# Fitting an antibody to a hydrophobic patch and an acidic loop

This site on N(4)-acetylcytidine amidohydrolase from Yersinia pseudotuberculosis serotype IB posed a mixed chemical problem. Aromatic and aliphatic side chains, which favor burial, lay near an acidic loop, whose polar groups need new partners when they lose water. An antibody Fv had to accommodate both. All structures and binding changes described here were computed, with none measured in the laboratory.

Target sequence: MNREITFFGRFEADILADRKTITIRDSSESDFRSGEVLRVCRNEDGVFFCHIKVKSVTPVTLDGLSERHAEQENMSLDELKKVIKAIYPGLDRFYVIEFTRC

Starting Fv: VH: EVQLVQSGAEVKKPGSSVKVSCKASGGLDSGSVVSWVRQAPGQGLEWMGVIRLIWDETNYAQKFQGRVTITADESTSTAYMELSSLRSEDTAVYYCARQPDWGDKPQYWGQGTLVTVSS VL: NFMLTQPHSVSESPGKTVTISCTRSSGRIRRRSLQWYQQRPGSAPTTVIYEATKRASGVPDRFSGSIDSSSNSASLTISGLKTEDEADYYCQSLDSSTYVYVFGGGTKLTVL

Here is the predicted structure of the unmutated complex.
Amino acid sequence: MNREITFFGRFEADILADRKTITIRDSSESDFRSGEVLRVCRNEDGVFFCHIKVKSVTPVTLDGLSERHAEQENMSLDELKKVIKAIYPGLDRFYVIEFTRC
Amino acid sequence: EVQLVQSGAEVKKPGSSVKVSCKASGGLDSGSVVSWVRQAPGQGLEWMGVIRLIWDETNYAQKFQGRVTITADESTSTAYMELSSLRSEDTAVYYCARQPDWGDKPQYWGQGTLVTVSS
Amino acid sequence: NFMLTQPHSVSESPGKTVTISCTRSSGRIRRRSLQWYQQRPGSAPTTVIYEATKRASGVPDRFSGSIDSSSNSASLTISGLKTEDEADYYCQSLDSSTYVYVFGGGTKLTVL
Repeated sequence: MNREITFFGRFEADILADRKTITIRDSSESDFRSGEVLRVCRNEDGVFFCHIKVKSVTPVTLDGLSERHAEQENMSLDELKKVIKAIYPGLDRFYVIEFTRC
Repeated sequence: EVQLVQSGAEVKKPGSSVKVSCKASGGLDSGSVVSWVRQAPGQGLEWMGVIRLIWDETNYAQKFQGRVTITADESTSTAYMELSSLRSEDTAVYYCARQPDWGDKPQYWGQGTLVTVSS
Repeated sequence: NFMLTQPHSVSESPGKTVTISCTRSSGRIRRRSLQWYQQRPGSAPTTVIYEATKRASGVPDRFSGSIDSSSNSASLTISGLKTEDEADYYCQSLDSSTYVYVFGGGTKLTVL
């Protein structure tokens, strides 16, 4: 059975349209493997909406986030950092999970 | 540590607007989610809308779409709900409620604000 | 796009157990967005249960919540009933298609 990952429902359209191709997580979600297929569910209610295949998992710090990461997240770099700080207050070690919809 | 304190009771005429405030004493950070709920005399709870500060995003119940505006000011830690074109059936107690969007914290409620709409 | 249906009223004697149901009319009932609130007369609501099963801070362990997928319902169970438990109880869930919350109609609990 495939493991699950959740996204806020506002990202569903971007993921389905391939406008969002990475997610940034803390260490608790850092053990996915390249080639692994995940079930994607809405964070708010757990409703399944697609599968993704993990391409890579790469460590990053908040200051290490780049304009390329922001493009892959479909948001501005300032917005990306704001969102990460709101979700993970006080943390600085993150992981970029790159994926494709499948 | 969050306490929500709402503005005082109001008496309004039909056709006017009311703006109720909701100050979070422990702060209103970018991860905050604030809902507005009303309760007419003798009735159940009725959800009106929400603001999610993380996204600068509002969502309103269809019944109130076009009449309600929910805003927040992070610098003063205050959320607002404005209801326009008031009618007598808008007489109710209006509550703000703070809820973590990702589910780990219980929802906190303000004390309520009575809005009476009469001629 | 869904309704949450609760019994209008329930009653039970002190010391006994009562269960209040909350049935979702369409779409699957989900743990993550499901809350229970208590409202005593003249007071603001307070959160009793969040994420269907987790007690809010300060809520006695005689309050518990559960989900039954087969009946598409959630339940609030109060054991060892006390007179101070007399209140209105509301369930609430998110409609994730519209990002609006839905309240159940409320249940008046009488402790006789």

Numbering runs sequentially along each chain rather than following an antibody scheme. Binder residues are labelled VH or VL, and unlabelled residues belong to the target.

At the start, VH covered the hydrophobic patch of Phe8, Phe11, Val83, Ala86 and Ile87, while VL met the loop at Asn43, Glu44 and Asp45. Each mutant was made from and compared with the parent sequence, meaning the best design up to that point.

## Mutant 1

VH Ile54Phe, VH Trp102Val and VL Arg32Asn changed both halves of the interface. VH Ile54 had rested on Val83 and Ala86, and VH Trp102 on Phe8 and Ile87, while VL Arg32 hydrogen-bonded to the Asn43 backbone.

The combination was predicted to impair binding. No reliable binding geometry emerged, so the cause remained open, although valine offers much less surface for burial than tryptophan.

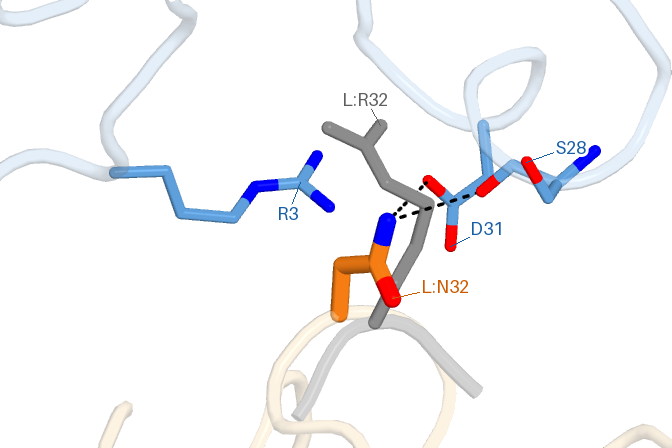
VL Arg32Asn is shown with the old binder laid onto the new pose, the old side chain gray, the new one orange, and target Arg3, Ser28 and Asp31 blue. The close-ups each come from a single predicted structure, whose polar contacts are dashed; the description keeps to bonds found in a majority of the models.

## Mutant 2

VL Arg32Asn was next combined with VH Ser30Phe and VL Ser33Ile. The arginine had contacted Asn43 and Asp45, whereas VH Ser30 only grazed Ala86 and VL Ser33 brushed Glu44 and Asp45.

Predicted affinity was lower. The model could not place this Fv with confidence, but asparagine may have been too short to replace arginine at the loop.

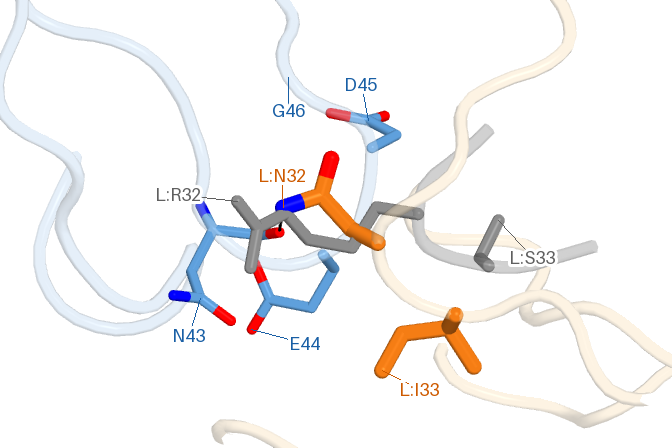
VL Arg32Asn and VL Ser33Ile appear beside Asn43, Glu44, Asp45 and Gly46.

## Mutant 3

VH Trp55Asp replaced a ring that lay against Phe8, Arg10, Phe11 and Val83, and VH Asp56Lys reversed a charge with no stable target partner.

By the model, this mutant was less likely to bind. Its orientation was uncertain, though a small carboxylate would plausibly be a poor substitute for an indole among hydrophobic side chains.

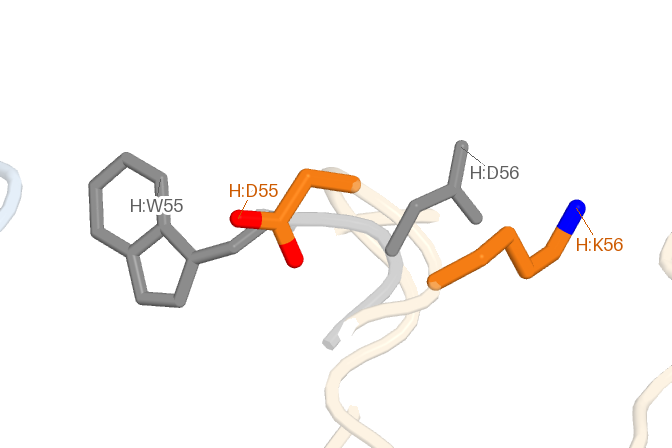
VH Trp55Asp and VH Asp56Lys are shown with the old binder overlaid on the new pose and no target residue in range.

## Mutant 4

VH Trp55Asp, on the hydrophobic patch, was now paired with VL Tyr99Leu, where the tyrosine had leaned on Glu44.

The pair was expected to reduce affinity, and again no dependable complex emerged. Loss of VH Trp55 was the common suspect in these two mutants, although neither isolated it.

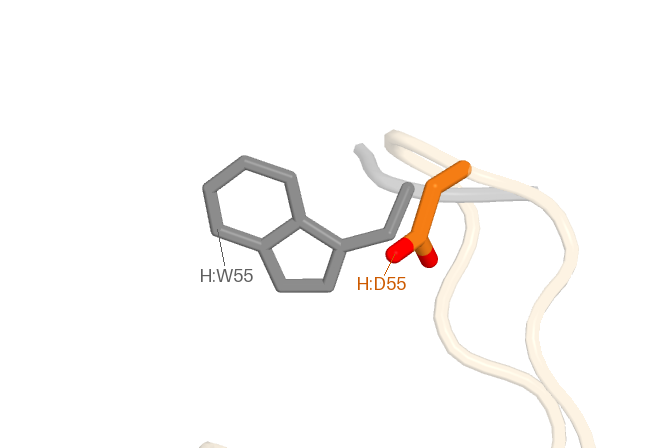
VH Trp55Asp is shown with the old binder superposed on the new pose and no target residue near enough to draw.

## Mutant 5

This mutant carried VH Leu28Ile, VH Ile54Leu and VL Arg30Tyr. VH Leu28 had no lasting target contact, VH Ile54 touched Val83 and Ala86, and VL Arg30 skimmed Asp45, Gly46 and Val47.

Predicted affinity was far higher, and the mutant became the parent sequence. In a shifted pose, VH Leu54 also reached Phe8, and VL Tyr30 lay along Glu44, Asp45 and Gly46. VH Trp102 gained Phe7 and Arg25, and VH Arg52 formed a salt bridge with Glu44, while VH Glu57 lost its bridge to Arg10. Leucine branches farther from the backbone than isoleucine and may have fitted the patch better, but its contribution was not isolated.

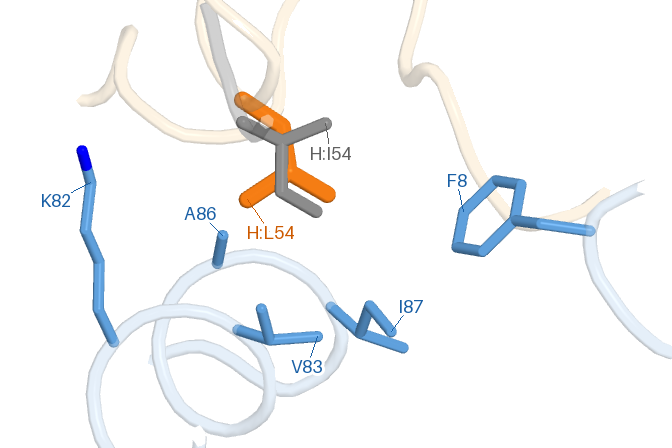
VH Ile54Leu is shown among Phe8, Lys82, Val83, Ala86 and Ile87.

## Mutant 6

VH Ser30Ile, VH Trp55Gln and VL Arg32Ser altered, respectively, a glancing contact with Ala86, the ring against Phe8 and Phe11, and a contact with Asn43.

Together they were predicted to be severely damaging. Without a trustworthy pose the explanation was tentative, but a polar residue had once more replaced VH Trp55.

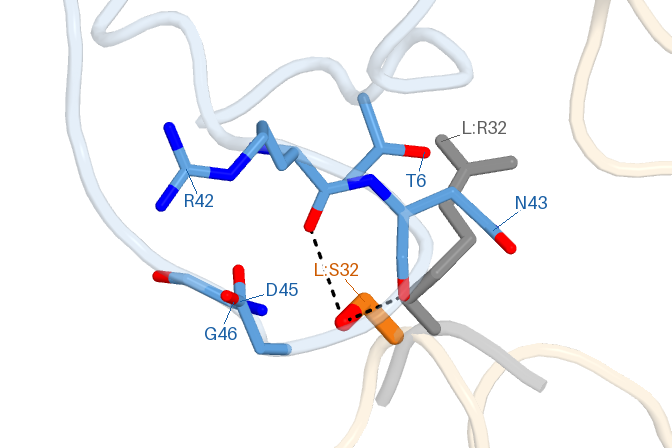
VL Arg32Ser appears near Thr6, Arg42, Asn43, Asp45 and Gly46, with the old binder laid onto the new pose.

## Mutant 7

VH Ile28Leu, VH Asp104Asn and VH Gln107Met all changed residues without persistent target contacts.

The set was predicted to impair binding. VH Asn104 only brushed Ile87. Despite new hydrogen bonds to Asn43 elsewhere, VH Leu54 and VH Trp55 lost Val83, and the latter also lost Phe11. The mutations may have loosened the hydrophobic packing indirectly.

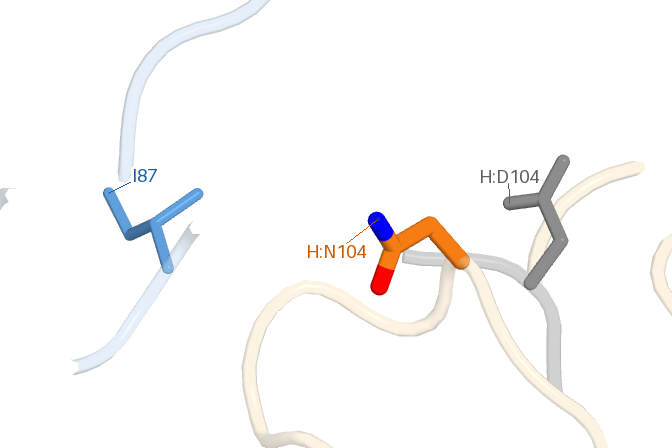
VH Asp104Asn is shown beside Ile87.

## Mutant 8

VH Pro100Arg replaced a CDR-H3 proline that had no regular target partner. VL Tyr30Arg restored the starting residue where tyrosine had covered Glu44, Asp45 and Gly46.

These mutations were expected to enhance affinity greatly, and both entered the parent sequence. VH Arg100 hydrogen-bonded to the Ala86 backbone, and VL Arg30 settled against Asp45 and Val47. VH Asp101 and VH Lys105 gained hydrogen bonds to Asn43, although the aspartate also approached the like-charged Glu44. Exchanging a rigid proline for a long hydrogen-bond donor may have helped CDR-H3 span helix and loop, though the VL change could also have contributed.

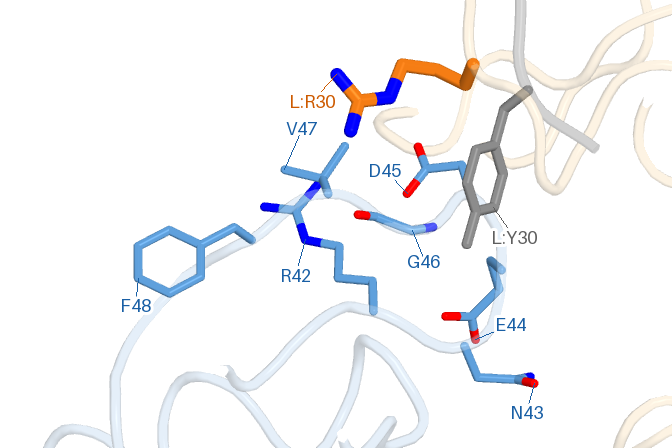
VL Tyr30Arg is shown along the target segment from Arg42 to Phe48.

## Mutant 9

VH Gln99Arg changed a residue with no consistent contact, and VL Arg30Gly removed the side chain resting on Asp45 and Val47.

Predicted affinity was about the same, so the parent sequence stayed. VL Gly30 scarcely reached the loop, but VL Arg28 met Val47 and VL Arg31 formed a salt bridge with Glu4, perhaps compensating.

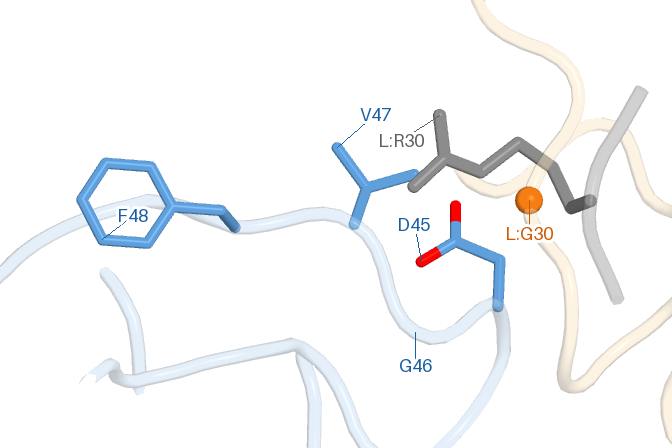
VL Arg30Gly appears with Asp45, Gly46, Val47 and Phe48.

## Mutant 10

VH Asp101Leu, VH Trp102Tyr and VL Ser33Ala came together. The aspartate had contacted Phe8 and Asn43 near Glu44, the tryptophan had spanned Phe7, Phe8, Arg25, Asn43 and Ile87, and the serine had touched Asp45.

They were predicted to be tolerated, without a clear gain, and were not kept. VH Leu101 retained Phe8 and VL Ala33 retained Asp45. VH Tyr102 preserved much of the packing and hydrogen-bonded to Arg25 and Glu29, so its hydroxyl may have offset the smaller ring.

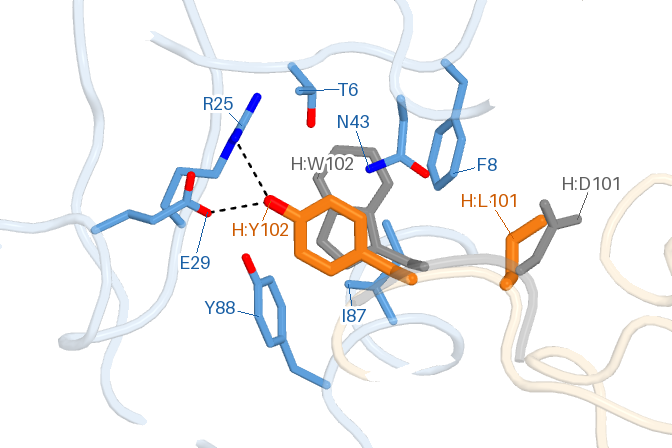
VH Trp102Tyr and VH Asp101Leu are shown with Phe8, Arg25, Glu29, Asn43, Ile87 and Tyr88.

## Mutant 11

The mutations were VH Gly31Leu, VH Lys105Leu and VL Arg30Val. The glycine had grazed Ala86, the lysine had hydrogen-bonded to Asn43, and the arginine had lain against Asp45 and Val47.

This mutant was far less likely to bind, by the model. VH Leu31 reached Ile87, but VH Leu105 disengaged, VL Val30 made only faint contact, and VH Arg100 lost its bond to Ala86. Since glycine had been tolerated at VL position 30, the VH mutations seemed the likelier cause.

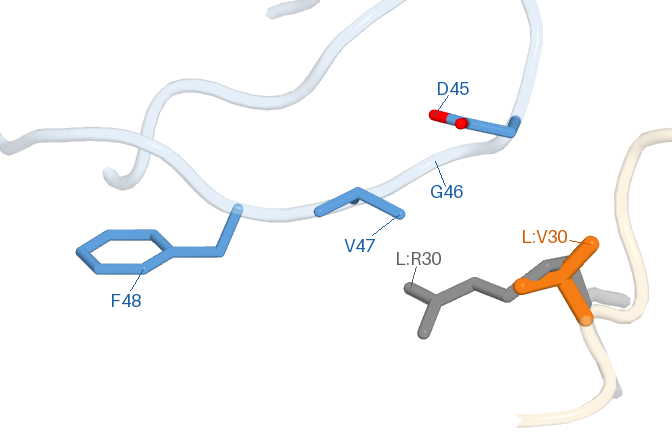
VL Arg30Val is shown near Asp45, Gly46, Val47 and Phe48.

## Mutant 12

VH Gln99Gly and VH Pro106Glu altered CDR-H3 residues that did not steadily touch the target.

Predicted binding was essentially unchanged, and the parent sequence was retained. Neither new residue engaged the target. VL Arg32 gained a hydrogen bond to Asn43 as VH Asp101 lost its own, possibly an even trade.

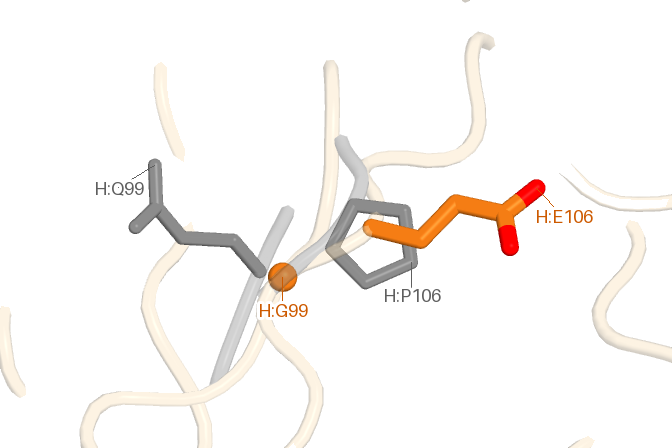
VH Gln99Gly and VH Pro106Glu are shown with no target residue close enough to draw.

## Mutant 13

VH Pro106Glu was then paired with VL Ala52Gly in CDR-L2. Neither original residue had a stable target contact.

The pair was predicted to be advantageous and joined the parent sequence. The new residues also lacked steady contacts, although VH Glu57 regained its salt bridge with Arg10. An indirect effect on loop shape was possible, but the contacts did not explain how either mutation helped.

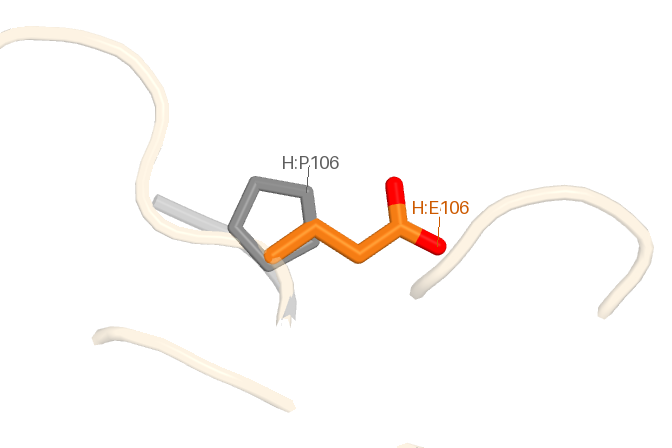
VH Pro106Glu is shown with no target residue within drawing range.

## Mutant 14

VL Arg30Leu and VL Ser33Tyr changed residues that both touched Asp45, with the arginine also reaching Val47.

Predicted affinity fell. VL Leu30 met Gly46 and Val47, and VL Tyr33 spread over Glu44, Asp45 and Gly46, while VL Arg32 lost Asp45 and Gly46. The bulky tyrosine may have crowded its neighbor away from the acidic loop.

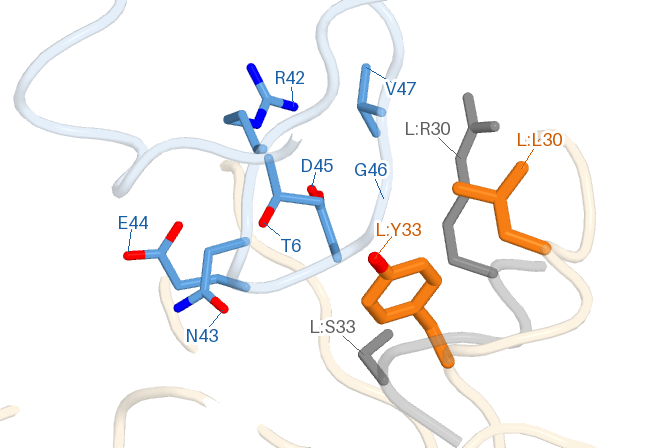
VL Ser33Tyr and VL Arg30Leu appear with Thr6 and the segment from Arg42 to Val47.

## Mutant 15

VH Trp55Tyr and VH Trp102Phe put smaller rings in place of the tryptophans on Phe8. VL Arg32Asn shortened a residue that had contacted the Asn43 backbone, Asp45 and Gly46.

The mutations were expected to reduce affinity sharply. VH Tyr55 kept its predecessor's partners and added Glu79, but VH Phe102 touched only Ala86 and Ile87, and VL Asn32 only Asp45. Lost contacts at the latter two positions offered the likeliest reason. Unlike tryptophan or tyrosine, phenylalanine has no polar group to suit the region around Arg25.

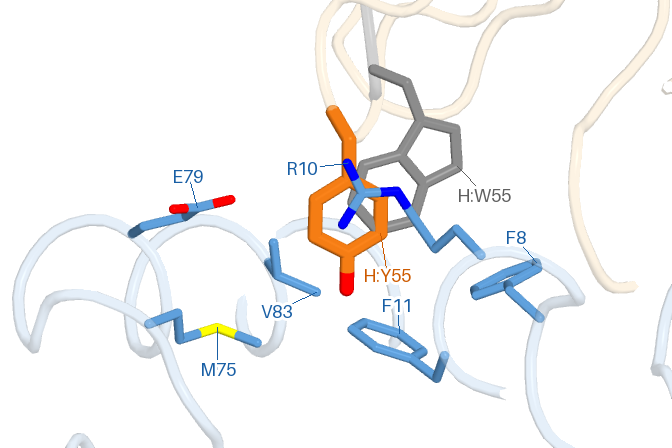
VH Trp55Tyr is shown among Phe8, Arg10, Phe11, Met75, Glu79 and Val83.

## Mutant 16

VH Leu54Ile and VH Arg100Pro restored starting residues, alongside VL Tyr99Asn. The leucine had contacted Phe8, Val83 and Ala86, the arginine the Ala86 backbone, and the tyrosine Glu44.

Predicted affinity was far lower, and the model found no convincing arrangement. This was consistent with useful roles for VH Leu54 and VH Arg100, although the VL mutation might have shared the blame.

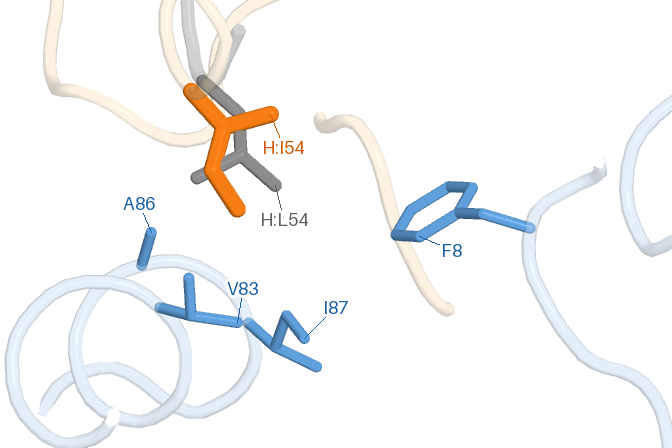
VH Leu54Ile appears beside Phe8, Val83, Ala86 and Ile87.

## Mutant 17

VH Trp102Gly removed the indole lying among Phe7, Phe8, Arg25, Asn43 and Ile87. VL Leu94Lys replaced a contact with Glu44, and VL Ser96His a hydrogen-bonding partner of Asp45.

The trio was predicted to impair binding severely. VL Lys94 bonded to the Glu44 backbone and VL His96 rested on Asp45 and Val47, but VH Gly102 hardly reached the target. The new loop contacts apparently could not make up for the missing ring.

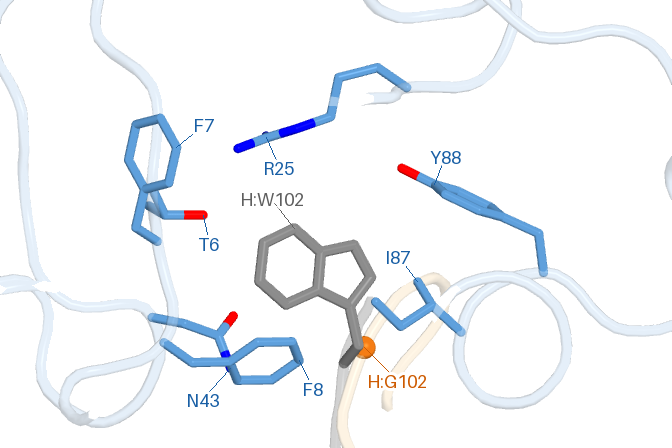
VH Trp102Gly is shown with Phe7, Phe8, Arg25, Asn43, Ile87 and Tyr88.

## Mutant 18

VH Arg52Met and VH Asp101Tyr removed opposite charges near Glu44. The arginine had formed a salt bridge with it, while the aspartate touched Phe8 and bonded through its backbone to Asn43.

The model rated this mutant less likely to bind. VH Met52 found no steady partner, and VH Tyr101 kept only Phe8. Losing the salt bridge and hydrogen bonding to Asn43 probably outweighed any relief of charge repulsion.

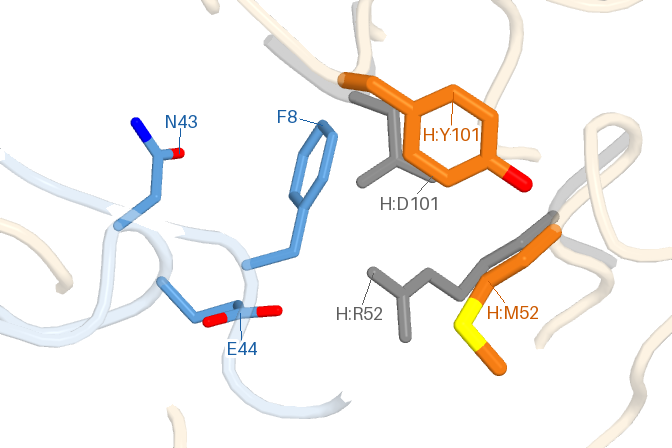
VH Asp101Tyr and VH Arg52Met appear with Phe8, Asn43 and Glu44.

## Mutant 19

VL Arg30Asn changed the residue against Asp45 and Val47, and VL Ser96Tyr replaced the serine hydrogen-bonded to Asp45.

The pair was predicted to be roughly neutral and was not carried forward. VL Asn30 bonded to the Gly46 backbone, while VL Tyr96 lay against Gly9, Arg42, Glu44 and Asp45. These contacts may have balanced the loss of the serine's bond.

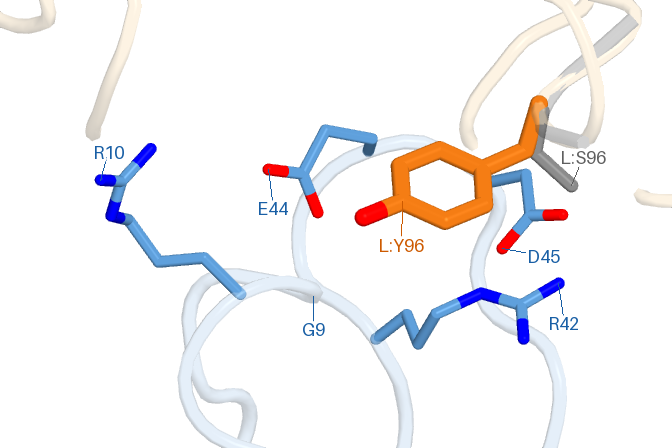
VL Ser96Tyr is shown among Gly9, Arg10, Arg42, Glu44 and Asp45.

## The resulting design and the target's preferences

Mutant 13 was the best overall, with a confidently modelled interface and far higher predicted affinity than the start. It carried VH Leu28Ile, VH Ile54Leu, VH Pro100Arg, VH Pro106Glu and VL Ala52Gly.

Final Fv: VH: EVQLVQSGAEVKKPGSSVKVSCKASGGIDSGSVVSWVRQAPGQGLEWMGVIRLLWDETNYAQKFQGRVTITADESTSTAYMELSSLRSEDTAVYYCARQRDWGDKEQYWGQGTLVTVSS VL: NFMLTQPHSVSESPGKTVTISCTRSSGRIRRRSLQWYQQRPGSAPTTVIYEGTKRASGVPDRFSGSIDSSSNSASLTISGLKTEDEADYYCQSLDSSTYVYVFGGGTKLTVL

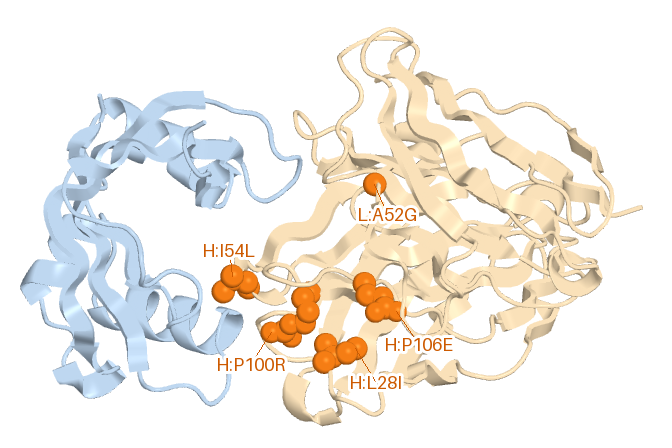
The whole final complex is shown with the target pale blue, the binder pale orange and the side chains that differ from the start as orange spheres.

Because mutations always came in groups, preferences at single positions remained inferences. On the hydrophobic patch, the predictions favored aliphatic VH Leu54 with the large rings of VH Trp55 and VH Trp102, and tyrosine was tolerated at VH position 102 in one combination. Around that core they favored long hydrogen-bond donors, with VH Arg100 reaching the Ala86 backbone and VH Lys105 and VL Arg32 reaching Asn43. Complementary charges completed the site, VH Arg52 facing Glu44 and VH Glu57 facing Arg10.

Along the acidic loop, VL positions 30 and 96 appeared more permissive, while VL position 33 seemed to suit a small side chain. The predictions argued against polar, nonaromatic residues at VH position 55, small residues or phenylalanine at VH position 102, proline at VH position 100, and exchanging the basic partners of Asn43 and Glu44 for short or hydrophobic side chains.